Engineer: This site mixes greasy side chains, charged helices and a strand with backbone groups to satisfy. How does a minibinder cover all three? The target is an antitoxin from Actinomycetes, possibly just one domain.

Target: MKTVPLTEAKDKLSALVDEADTTHEIIQITRHGRVAAVIMSADDLESLNETLHALRTRASPRSSSRPTPTTRPATPSAARRFASAMA

Starting binder: MAKPVFTRIEERVDGVRVYQFYISDGDSGRVVRAIALVVPDSDPEIEELVRAAERWAEDVVEELS

The two are predicted to dock like this:
């Protein structure tokens, strides 16, 4: 996990995003000494939510029955669960 | 890769916004780059960070084009 201040994150966002994508680190962005935002790869967010979902429900690890799930980005459900887990 | 496609998804949950930025292969639809940005709801300083993430995504599309 890496921590950067908000002003640095705004200046160097491209590098931080590349780092999160390639190293799979979670980057915390701070303002006045507290966490104000988080950057992570979308794959990591989706994987985290799937693990939490399985542990919480344990009965519905739903693999999609769709024949061609190729163009769709990560589902909004994963993002929603992550946000709830952080609350 | 073929023509890259940029997709932005925004979801708001319980005082938190989650942005997901995807760049995919326009022919296969396979996701090539994907990043998530989790931010507090409604904060003007954070909006600058969201714009910076959008610029990053646009730059990646341009470089891959």
């Amino acid at each position: 996990m890496k921590t950067v201040p908000l002003t640095e994150a705004k200046d160097k966002l491209s590098a931080l995003v590349d780092e999160a994508d390639t190293t799979h680190e979670i980057i915390q962005i701070t303002r006045h000494g507290r966490v104000a935002a988080v950057i992570m790869s979308a794959d990591d967010l989706e994987s985290l939510n799937e693990t939490l979902h399985a542990l919480r429900t344990r009965a519905s690890p739903r693999s999609s029955s769709r024949p061609t799930p190729t163009t769709r980005p990560a589902t909004p459900s994963a993002a929603r669960r992550f946000a709830s887990a952080m609350a | 890769m073929a023509k890259p496609v940029f997709t932005r998804i925004e979801e708001r949950v319980d005082g938190v916004r989650v942005y997901q930025f995807y760049i995919s292969d326009g022919d296969s639809g396979r996701v090539v780059r994907a990043i998530a940005l989790v931010v507090p709801d409604s904060d003007p300083e954070i909006e600058e960070l969201v714009r910076a993430a959008e610029r990053w995504a646009e730059d990646v599309v341009e470089e891959l084009s």

Analyst: The binder's third strand pairs with the target's V38 and M40, while its helix lies against the target's L6 to V17. All structures and binding outcomes here are computed, not measured.

Engineer: Does D to E at position 41 weaken or strengthen the binder's grip?

Analyst: It strengthens the predicted grip and becomes the baseline. Neither acid holds a steady target contact from this loop, and binder E48 stops packing on target K10, so the contacts leave the gain unexplained.

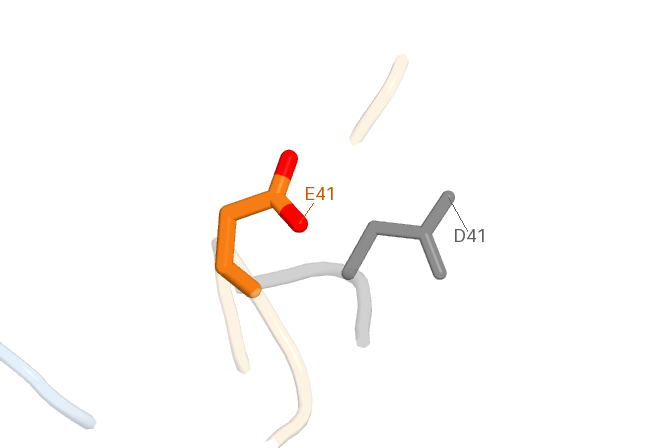
D to E at position 41, with the old side chain gray and the new orange; target residues, blue in close-ups, are too distant to appear. Each close-up shows one of several predicted models, with close polar atoms joined by dashes; only those that persist from model to model count as bonds in the text.

Engineer: What is the net effect of L to F at position 37?

Analyst: A large predicted loss. This third-strand residue trades target I39 for A37, the pose shifts, and backbone hydrogen bonds to target M40 and A42 disappear. The ring probably disturbs the strand pairing.

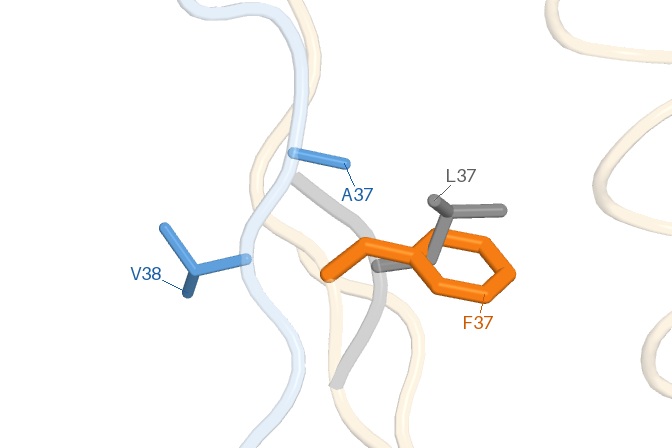
L to F at position 37 near target A37 and V38, with the old binder overlaid on the new pose.

Engineer: Does I to L at position 35 gain or lose affinity?

Analyst: It loses predicted affinity. From the third strand, isoleucine packs against target V17, A20, D21 and I39; leucine keeps only V17 and I39, in a shifted pose. Branching close to the backbone seems to fit better.

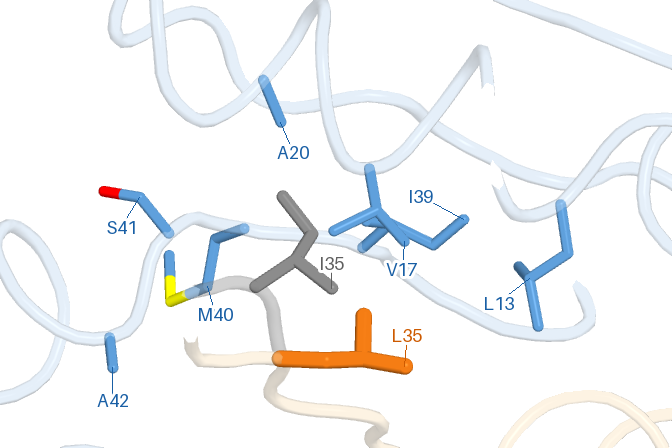
I to L at position 35, near target V17, A20 and I39.

Engineer: How does the grip respond to R to N at position 33 with L to V at position 49?

Analyst: It weakens in the model, and the pose moves. On the strand, asparagine gives up arginine's salt bridge to target D21. On the helix, valine keeps target K10 but loses A9 and L13. Either shortening could be responsible.

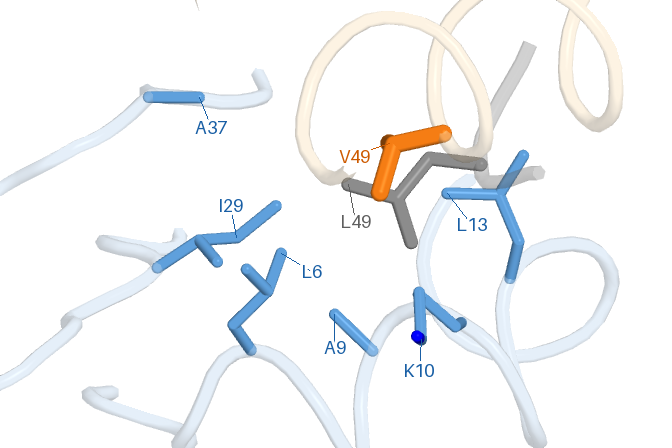
L to V at position 49, near target A9, K10 and L13.

Engineer: What is the net result of A to H at position 36?

Analyst: A large computed loss, with no reliable pose. The alanine bonds to target M40 through its backbone and nestles against target L45. A bulky, polar ring probably cannot fit there.

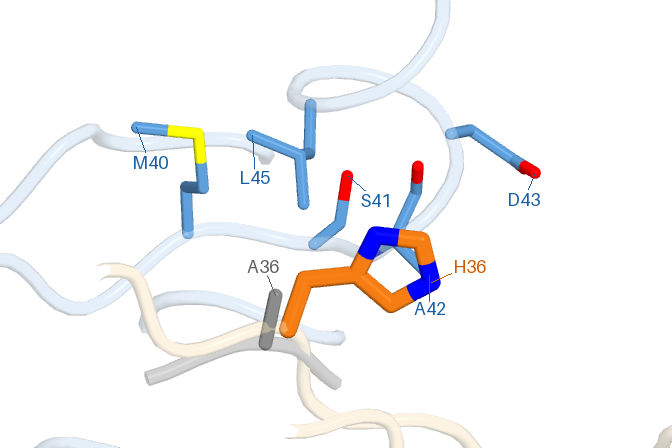
A to H at position 36, overlaid on the baseline pose near target M40, A42 and L45.

Engineer: Does affinity rise or fall with R to N at position 33 plus E to W at position 45?

Analyst: Predicted affinity falls sharply, and the model cannot place the binder with confidence. The changes remove arginine's attraction to target D21 and the helix glutamate's salt bridges to target K10 and R31. Lost charge pairing and added bulk may both matter.

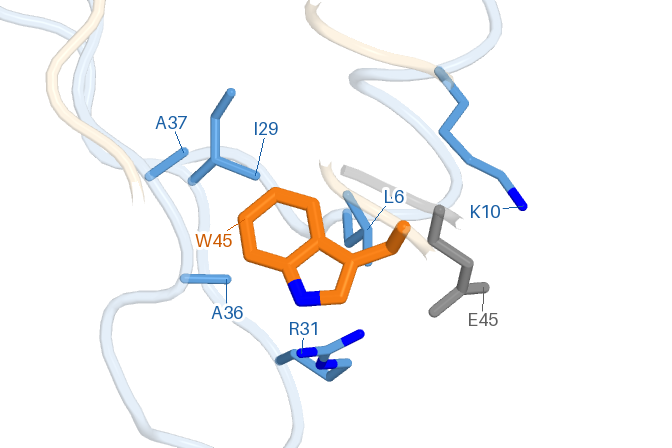
E to W at position 45, overlaid on the baseline pose near target L6, K10 and R31.

Engineer: Is the grip weaker or stronger with G to S at position 29?

Analyst: Neither; the predicted grip is essentially unchanged, so the baseline stays. This loop position makes no lasting target contact with either residue.

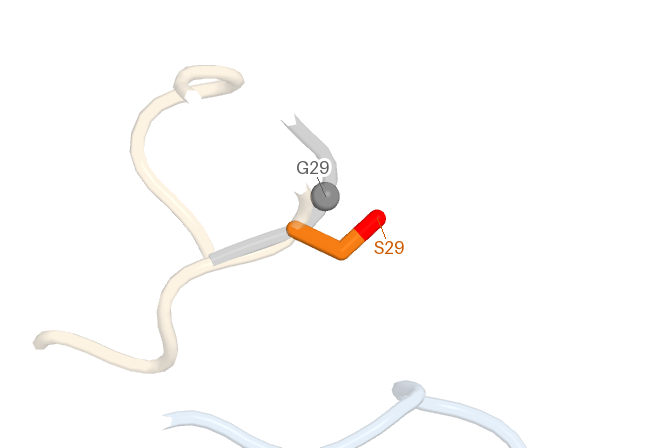
G to S at position 29, with no target residue close enough to draw.

Engineer: What does A to S at position 34 do to binding overall?

Analyst: It brings a predicted net gain and becomes the baseline. Alanine offers a backbone hydrogen bond to target A42. Serine bonds to the backbones of target A42 and D43, packs against A42, and reaches target D21 through its own backbone. A small hydroxyl seems well suited to these exposed polar groups.

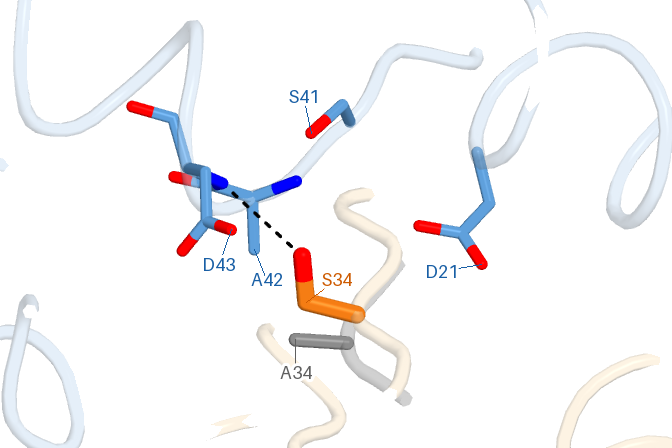
A to S at position 34, near target D21, S41, A42 and D43.

Engineer: Is affinity gained or lost through I to R at position 35 with E to Y at position 48?

Analyst: Much is lost in the prediction, and no dependable pose emerges. The helix glutamate only grazes target K10, whereas isoleucine sits among target V17, A20, I39 and M40. Burying a charge there is the likelier problem, though the changes are not separated.

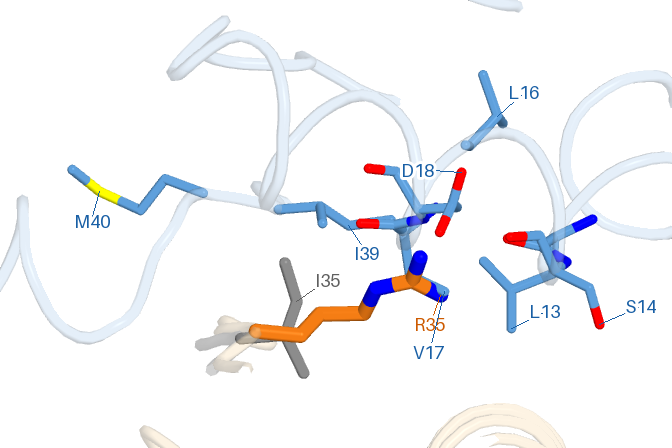
I to R at position 35, overlaid on the baseline pose near target V17, I39 and M40.

Engineer: Does L to F at position 49 tighten or loosen the grip?

Analyst: It loosens the modelled grip. The ring keeps target L6, A9, L13 and I29 and swaps K10 for I39, but binder V13 and V18 lose target R80 and A79. Accommodating it may cost packing elsewhere.

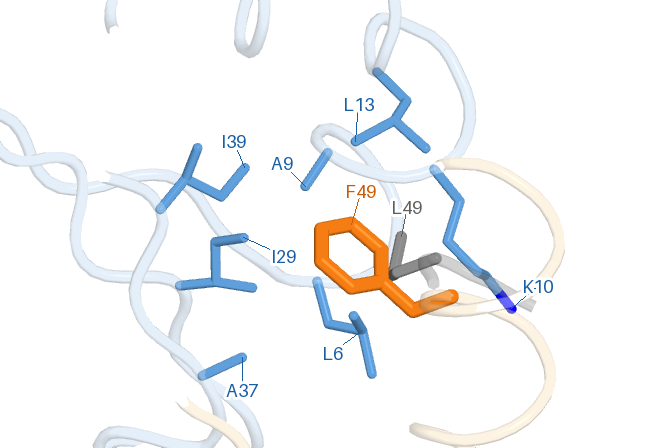
L to F at position 49, near target L6, L13, I29 and I39.

Engineer: What is the net effect of D to Q at position 43?

Analyst: A predicted loss. The loop aspartate forms a salt bridge with target R31, while neutral glutamine finds no steady partner. Binder E45 also loses its bridge to target K10. Negative charge appears useful here.

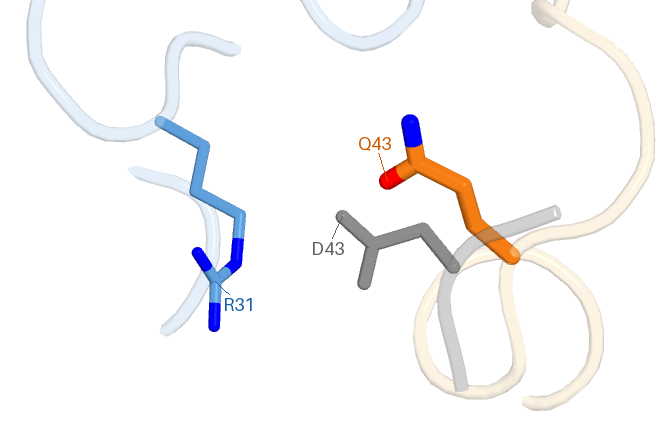
D to Q at position 43, near target R31.

Engineer: Does E to L at position 11 with A to L at position 36 gain or lose affinity?

Analyst: It loses heavily in the prediction, leaving no trustworthy pose. The first-strand glutamate rests on target P76, and the alanine on target A42 and L45. Crowding at 36 would echo the histidine result, but position 11 may contribute.

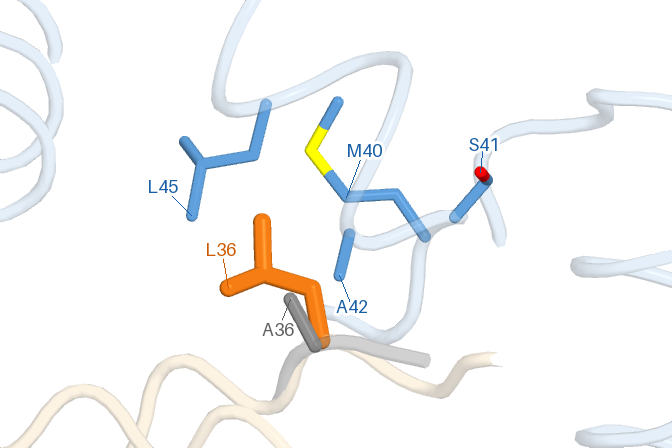
A to L at position 36, overlaid on the baseline pose near target M40, A42 and L45.

Engineer: What happens to the grip with I to F at position 46 and A to M at position 52?

Analyst: It is predicted to strengthen, and both helix changes enter the baseline. Phenylalanine keeps target L6 and A37 and adds I29 and A36; methionine keeps target L13 and adds K10. Wider hydrophobic coverage plausibly outweighs binder L49's reduced packing and the lost bridge from binder E45 to target R31. Neither change can claim the credit alone.

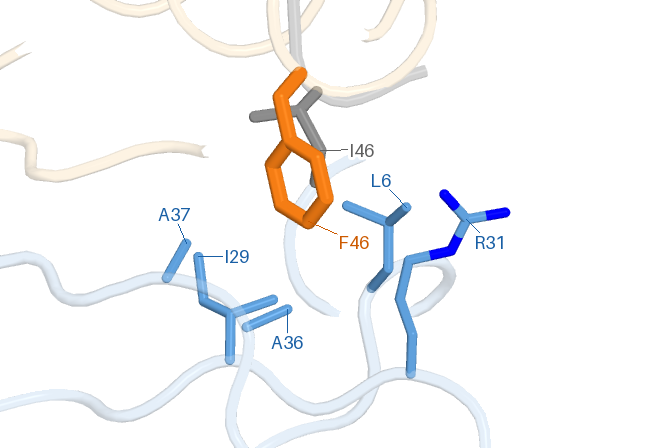
I to F at position 46, near target L6, I29, A36 and A37.

Engineer: Where does W to Y at position 56 leave binding?

Analyst: At a computed net loss. Both rings reach target S14 and V17 from the helix, but binder R33 and I35 lose packing on target D21 and A20. The broader tryptophan may support that neighbouring patch.

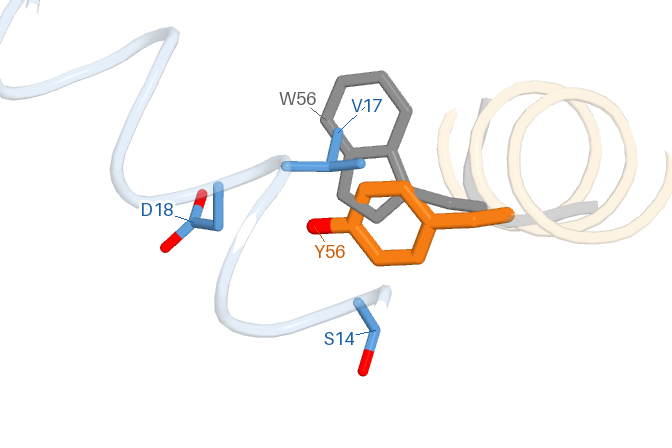
W to Y at position 56, near target S14, V17 and D18.

Engineer: Does affinity go up or down with I to A at position 35 and D to S at position 43?

Analyst: Far down, by prediction, and the pose shifts. Alanine only brushes the hydrophobic patch that isoleucine fills, and serine drops the salt bridge to target R31. Both losses probably count.

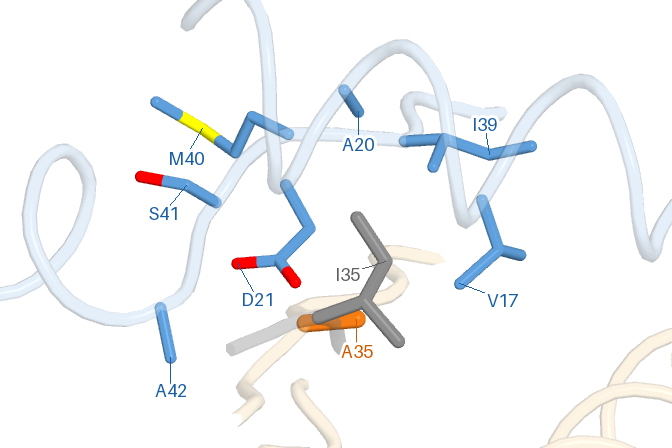
I to A at position 35, near target V17, A20, I39 and M40.

Engineer: Does L to G at position 49 weaken or strengthen the grip?

Analyst: It greatly weakens the predicted grip. Packing on target A9, K10 and L13 gives way to a faint touch on L6, and the binder shifts. Glycine likely leaves a cavity and destabilizes the helix.

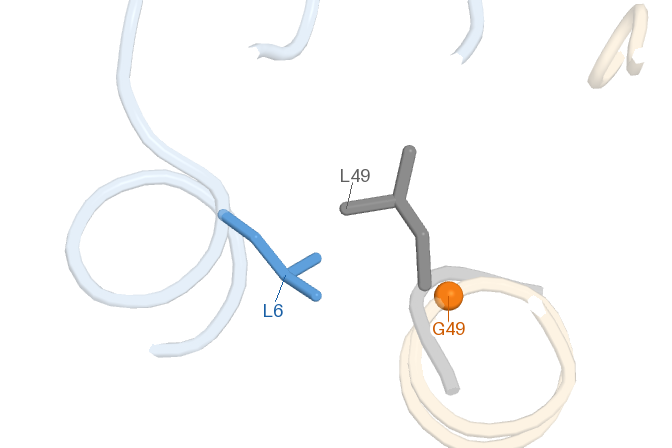
L to G at position 49 near target L6, with the old binder overlaid on the new pose.

Engineer: What is the net effect of G to A at position 29 with L to A at position 37?

Analyst: A modelled loss. The loop gives up only glancing contact with target T71 and R72, while the strand loses firm packing on target I39. Since serine is tolerated at 29, I suspect position 37 more.

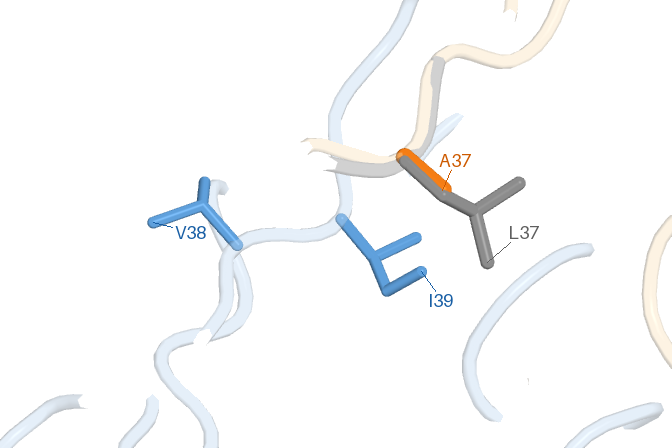
L to A at position 37, near target V38 and I39.

Engineer: Does A to I at position 36 gain or lose affinity?

Analyst: It loses predicted affinity. Isoleucine preserves the backbone bond and adds packing on target M40, but binder Q20 loses target A42 and L45, and binder S34 loses target S41. The bulk seems to displace its neighbours.

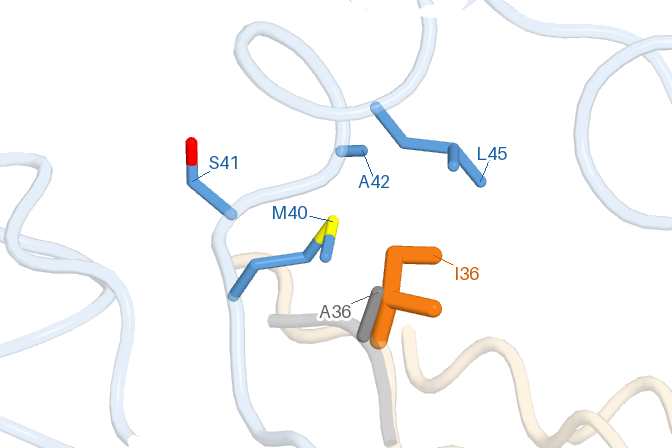
A to I at position 36, near target M40, S41, A42 and L45.

Engineer: Which design is best overall?

Analyst: The one carrying E41, S34, F46 and M52. Its predicted binding is far better than the start's, with a confidently modelled interface.

Final binder: MAKPVFTRIEERVDGVRVYQFYISDGDSGRVVRSIALVVPESDPEFEELVRMAERWAEDVVEELS

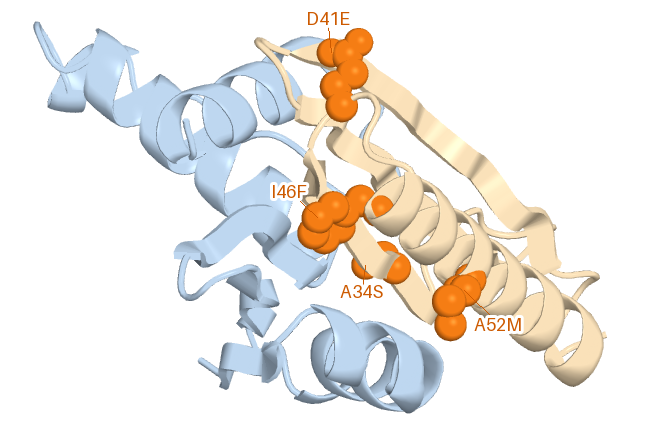
The final complex, with the target pale blue, the binder pale orange and the changed side chains as orange spheres.

Engineer: So what does this target want from a binder?

Analyst: The predictions favor a closely fitted third strand, paired through binder positions 36 and 38. It needs a small hydroxyl at 34, isoleucine at 35, alanine at 36 and leucine at 37. On the helix, they favor leucine at 49, tryptophan at 56, and phenylalanine at 46 together with methionine at 52.

Around that core, they favor an acid at binder position 43 facing target R31 and, less certainly, R33 and E45 facing target D21 and K10. Glutamate at 41 is preferred for no evident reason. Avoid bulk at 36, rings at 37 and 49, and shrinking or charging the hydrophobic anchors.